# Substitutions in a nanobody designed against an iron-sulfur cluster assembly protein

The starting design was a 117-residue nanobody modelled against an iron-sulfur cluster assembly protein from Siphonobacter. Its CDR3 ran alongside the target's N-terminal strand, while CDR1, CDR2 and part of the framework covered a helical patch. All structures and outcomes described here were computed, and none was measured.

Target sequence: MIEKELISLTPEASRQIRAIIDEKGLPPFYGLRVGLKGAACGASYLLGFDTENKDEDDHFEVEGIPVFVNRRHLMYLIGVTIDFEEGGEGFVFRK

Starting design: QLQLVESGGGLVQAGGSMRLSCAASGSLYSYVAGWHRQAPGKQRELVAAIADEDTDYDDSVKGRFTISRDNTKNTVYLQMNSLKVEDTAVYYCARIARVRSRVKVYWGQGTQVTVSS

Residues are numbered sequentially along each chain, without an antibody numbering scheme. Each round began from the best design so far.

## The helical patch and its surroundings

Round 1 changed binder Asp56 to Leu, replacing a hydrogen-bond partner of target Tyr76. Predicted affinity decreased. Leucine still lay against Tyr76, but nonpolar contact probably could not make up for the hydrogen bond.

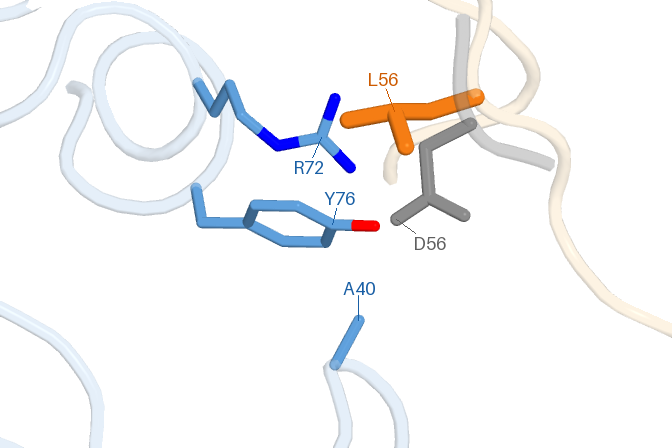
Asp56 to Leu, with the old side chain in gray, the new one in orange, and target Ala40, Arg72 and Tyr76 in blue. These views use one predicted model apiece and draw its polar contacts as dashes; only those that persist from model to model count as bonds in the text.

Round 2 changed binder Gly34 to Arg, at a position that only grazed target Met75. The variant scored far below the starting design. No reliable binding arrangement emerged, possibly because the site lacked room for a long, charged side chain.

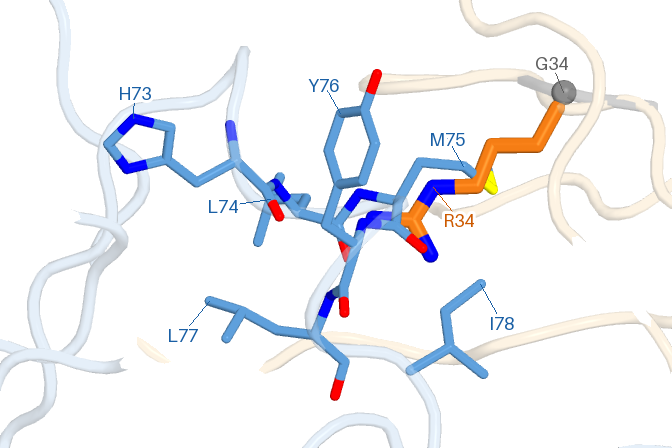
Gly34 to Arg, superimposed on the earlier design's pose, with target Leu74, Met75, Tyr76 and Ile78.

Round 3 combined binder Val32 to Trp and Val105 to Met. Val32 had contacted target Leu74 and Met75, while Val105 shared a backbone hydrogen bond with target Lys4 and lay against Lys4, Leu6 and Ile78. The pair was computed to be strongly unfavorable. Its placement was uncertain, and either larger side chain may have crowded the interface.

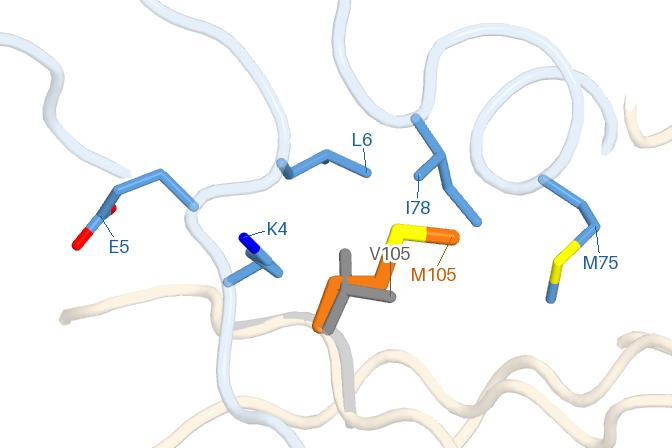
Val105 to Met, superimposed on the earlier design's pose, with target Lys4, Leu6 and Ile78.

## The target's N-terminus and the region around its Arg71

Round 4 paired binder Tyr31 to Asp with Tyr106 to Arg. Tyr31 had touched target Asp58, Arg71 and Leu74, and Tyr106 target Met1 and Glu3, with hydrogen bonds to Asp58 and Glu3, respectively. Predicted affinity was essentially unchanged. Asp31 made no persistent contact, whereas Arg106 formed a salt bridge with Glu3. Either the effects offset each other or neither tyrosine contributed much.

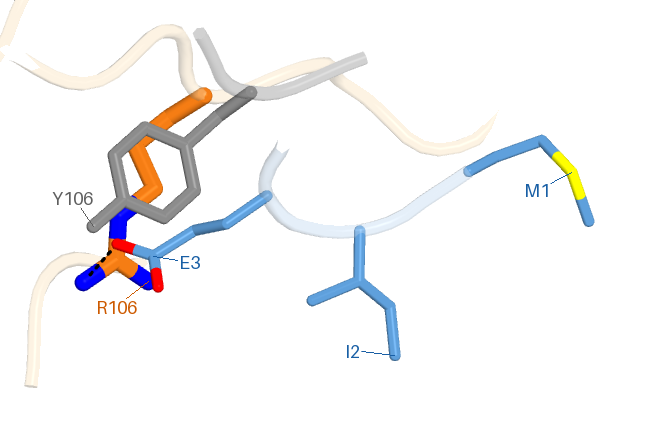
Tyr106 to Arg beside target Met1, Ile2 and Glu3.

In round 5, the binder substitutions were Ser101 to Ile and Val105 to His, at residues whose backbones bonded to target Glu61 and Lys4, respectively. The variant came out far behind in the prediction. It could not be placed with confidence, so contacts offered no explanation. Position 105 was a suspect shared with round 3, but neither round isolated it.

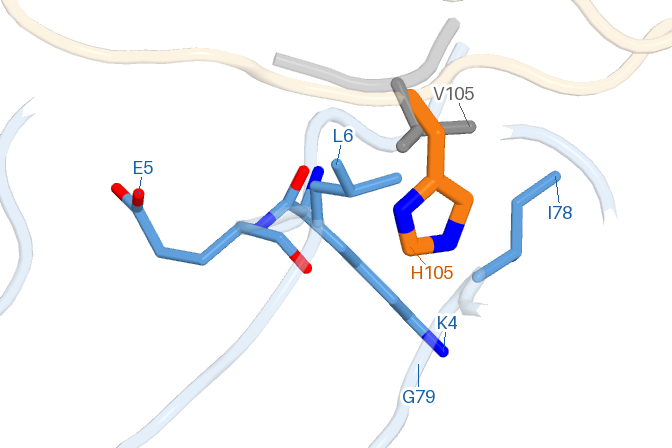
Val105 to His near target Lys4, Leu6 and Ile78.

Round 6 changed binder Tyr106 to Lys, removing the ring that met target Met1 and Glu3. The result was level with the starting design by the score. Lysine touched only Glu3, suggesting that the ring and its hydrogen bond were dispensable.

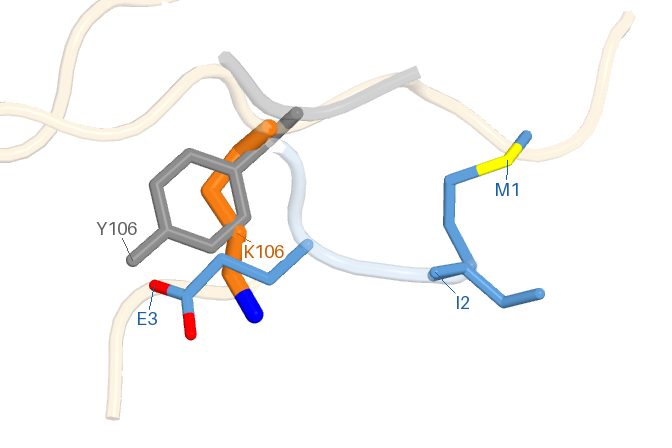
Tyr106 to Lys with target Met1, Ile2 and Glu3.

Binder Gly34 to Leu and Asp52 to Glu were tested together in round 7. The glycine had scarcely reached target Met75, and the aspartate had formed a salt bridge with target Arg71. Predicted affinity decreased sharply, and no dependable pose was obtained. Crowding at position 34 would agree with round 2, although Glu52 may have contributed.

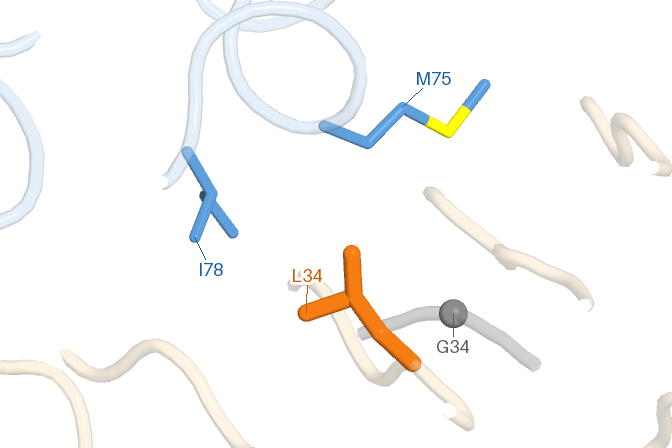
Gly34 to Leu beside target Met75 and Ile78.

Round 8 changed binder Ala51 to Asn, where the alanine had rested on target Arg71. The substitution was computed to be neutral. Asparagine only brushed target Arg71 and Arg72, and binder Asp52 lost its salt bridge to Arg71, implying that this bridge was not essential. The starting design remained the best design so far.

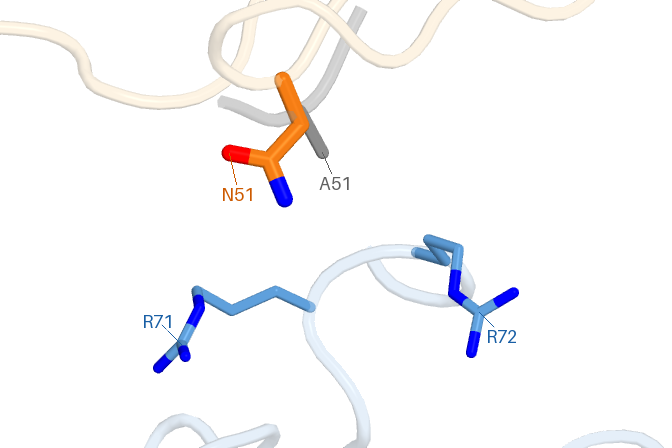
Ala51 to Asn next to target Arg71 and Arg72.

## CDR3 and the surface around target Asp58 and Phe60

Round 9 combined binder Val103 to Ala and Lys104 to Tyr. Val103 had contacted target Leu6 and Phe60, while Lys104 touched target Glu3 and formed a salt bridge with Glu5. The variant was superior by the score, and both substitutions were carried forward. Ala103 kept the valine's partners and gained a backbone hydrogen bond with Leu6, and Tyr104 lay across target Glu3, Lys4 and Glu5. Closer strand pairing or broader coverage by the ring could explain the gain, but the two were not separated.

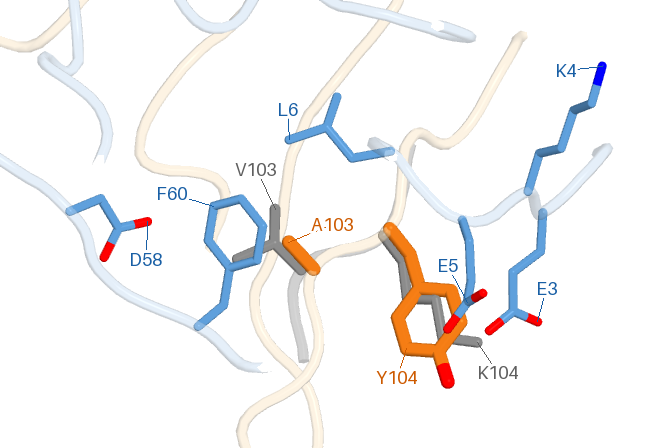
Val103 to Ala and Lys104 to Tyr with target Glu3 through Leu6 and Phe60.

Round 10 changed binder Val32 to Tyr. The valine by then touched target Arg71, Leu74 and Met75. Predicted affinity stayed about the same, and valine was retained. Tyrosine hydrogen-bonded to target Asp58 but gave up Met75, apparently an even exchange.

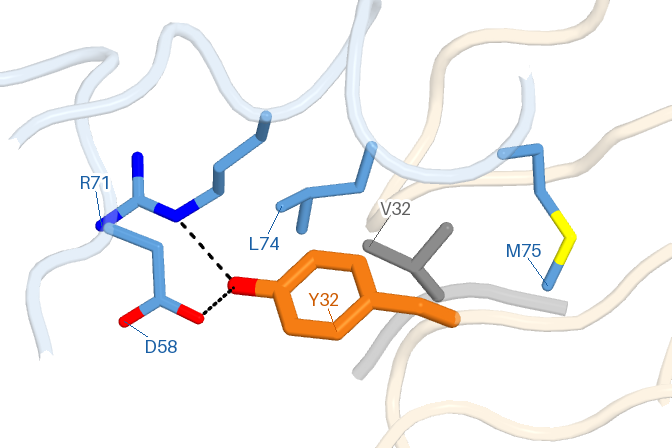
Val32 to Tyr among target Asp58, Arg71, Leu74 and Met75.

Round 11 changed binder Arg98 to Ile. On the target, the arginine had formed a salt bridge with Asp58, hydrogen-bonded to the His59 backbone and touched Phe60. The variant came out ahead in the prediction and became the best design so far. Isoleucine settled against Asp58 and Phe60. A compact nonpolar group may have suited the phenyl ring while avoiding the cost of stripping water from a charge.

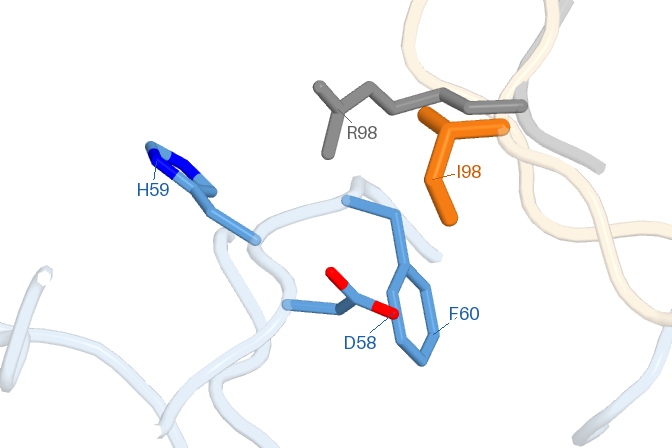
Arg98 to Ile beside target Asp58, His59 and Phe60.

In round 12, binder Ala49 to Phe accompanied Tyr106 to Leu. Ala49 had contacted target Met75, and Tyr106 target Met1 and Glu3. The pair scored about level with the best design so far and was not kept. Phe49 additionally reached target Arg72 and Tyr76, and Leu106 kept both partners. Binder His36 lost contact with Met75, perhaps offsetting the added packing.

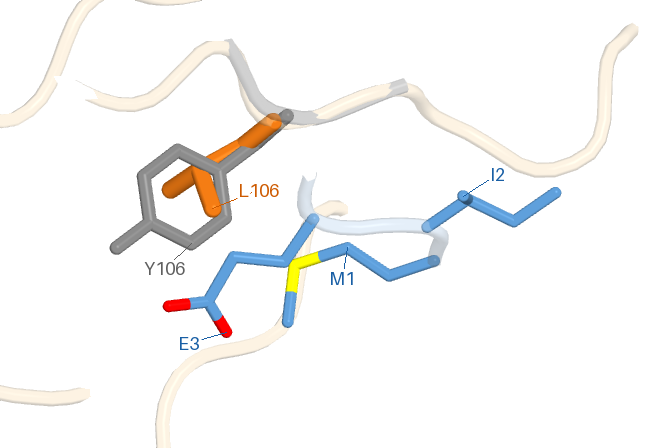
Tyr106 to Leu near target Met1, Ile2 and Glu3.

Round 13 changed binder Ala103 to Pro, at a residue that touched target Leu6 and Phe60 and bonded to the Leu6 backbone. This variant was inferior by the score. Proline preserved the packing but lost the hydrogen bond, probably because it has no backbone NH to donate. The salt bridge from binder Arg102 to target Glu5 also disappeared.

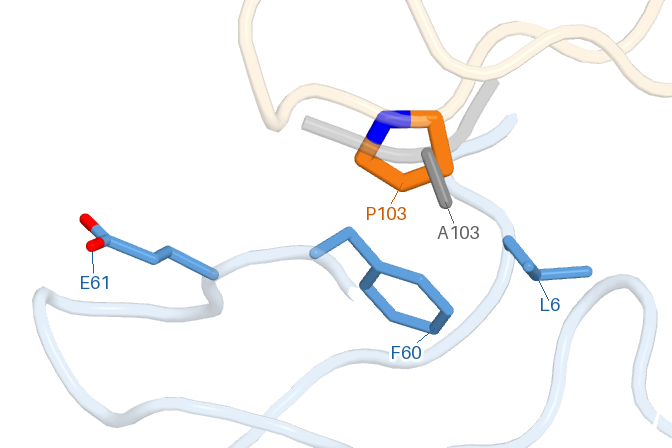
Ala103 to Pro with target Leu6, Phe60 and Glu61.

## The paired strands and target Met75

Round 14 combined binder Gly34 to Leu and Tyr104 to Trp. Gly34 had made marginal contact with target Met75, and Tyr104 had covered target Glu3 and Glu5. The variant scored far below the best design so far. Leu34 reached target Met75 and Ile78, and Trp104 spanned Glu3 through Glu5, but binder His36 and Val32 lost target Met75 and Arg71, respectively. Bulk at position 34 may have displaced its neighbors, though an effect of tryptophan could not be excluded.

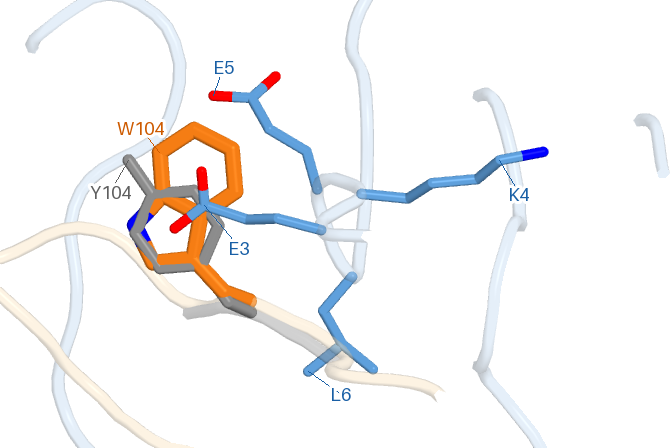
Tyr104 to Trp alongside target Glu3, Lys4, Glu5 and Leu6.

Round 15 paired binder Ala33 to Val, at the fringe of target Met75, with Tyr104 to Asn, over target Glu3 and Glu5. Predicted affinity decreased greatly. Val33 remained at the fringe, while Asn104 hydrogen-bonded to Glu3 and left Glu5. Loss of the ring, strain from the branched valine, or both may have been responsible.

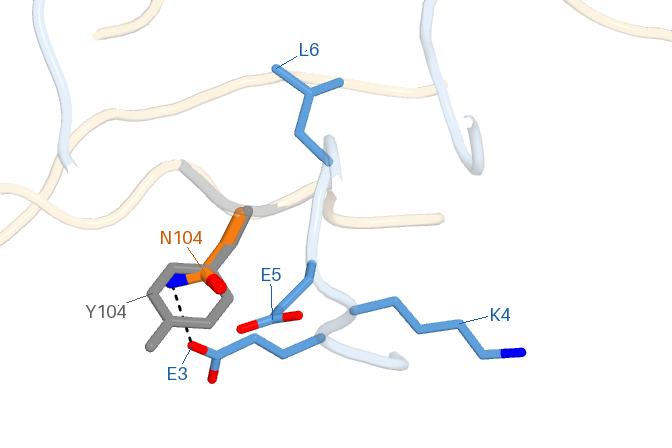
Tyr104 to Asn with target Glu3 through Leu6.

Round 16 changed binder Tyr104 to Phe, again over target Glu3 and Glu5. The prediction showed little difference, and tyrosine stayed. Phenylalanine covered both glutamates and the intervening Lys4, suggesting that the hydroxyl added little.

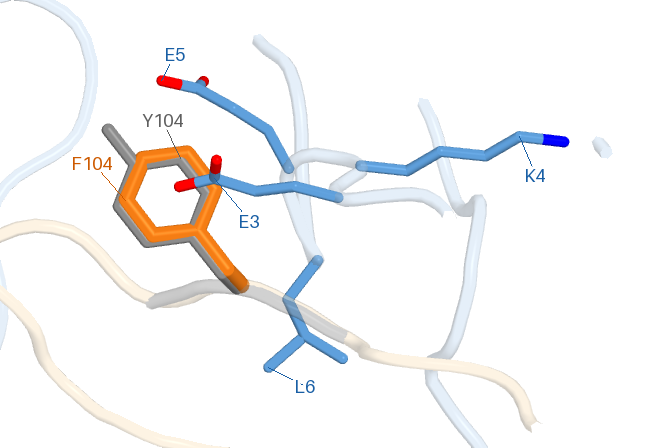
Tyr104 to Phe beside target Glu3 through Leu6.

Round 17 changed binder Val105 to Asn. Valine had lain against target Lys4 and Ile78 and bonded to the Lys4 backbone. The substitution was computed to be unfavorable. Asparagine retained the backbone bond and the Ile78 contact but no longer packed against Lys4, and its polar amide was probably a poor match for these aliphatic surfaces.

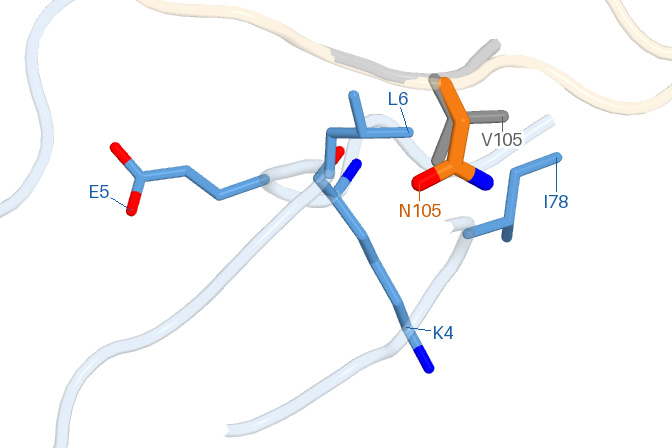
Val105 to Asn near target Lys4, Leu6 and Ile78.

## The whole interface

The best design overall came from round 11 and carried Arg98 to Ile, Val103 to Ala and Lys104 to Tyr. It scored far above the starting design.

Final design: QLQLVESGGGLVQAGGSMRLSCAASGSLYSYVAGWHRQAPGKQRELVAAIADEDTDYDDSVKGRFTISRDNTKNTVYLQMNSLKVEDTAVYYCARIAIVRSRAYVYWGQGTQVTVSS

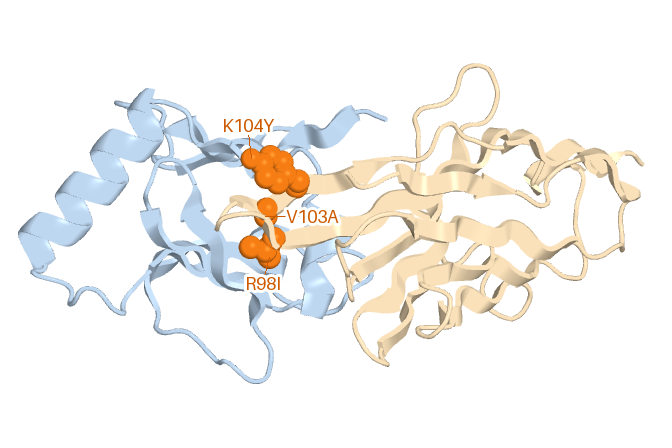
The final complex, with the target in pale blue, the binder in pale orange and the side chains that differ from the start as orange spheres.

The predictions favored a CDR3 that paired with the target through its backbone, with binder positions 101, 103 and 105 bonded to target Glu61, Leu6 and Lys4. Along this loop they preferred isoleucine to arginine at 98, a compact nonpolar valine at 105, and alanine at 103 together with tyrosine or phenylalanine at 104. On and around the helical patch, binder Val32, Leu46, Ala49 and Ile96 provided nonpolar cover for target Leu74, Met75 and Ile78, and a hydrogen-bonding aspartate was preferred to leucine at binder position 56, opposite target Tyr76.

Binder position 106 accepted varied side chains, and positions 31, 32, 49 and 51 each tolerated a replacement without evident gain. The predictions argued against proline at 103, asparagine at 105 and bulk in place of Gly34, although only arginine was tested alone at that site. Overall, they favored backbone pairing and well-fitted packing over placing a positive charge opposite every acidic target residue.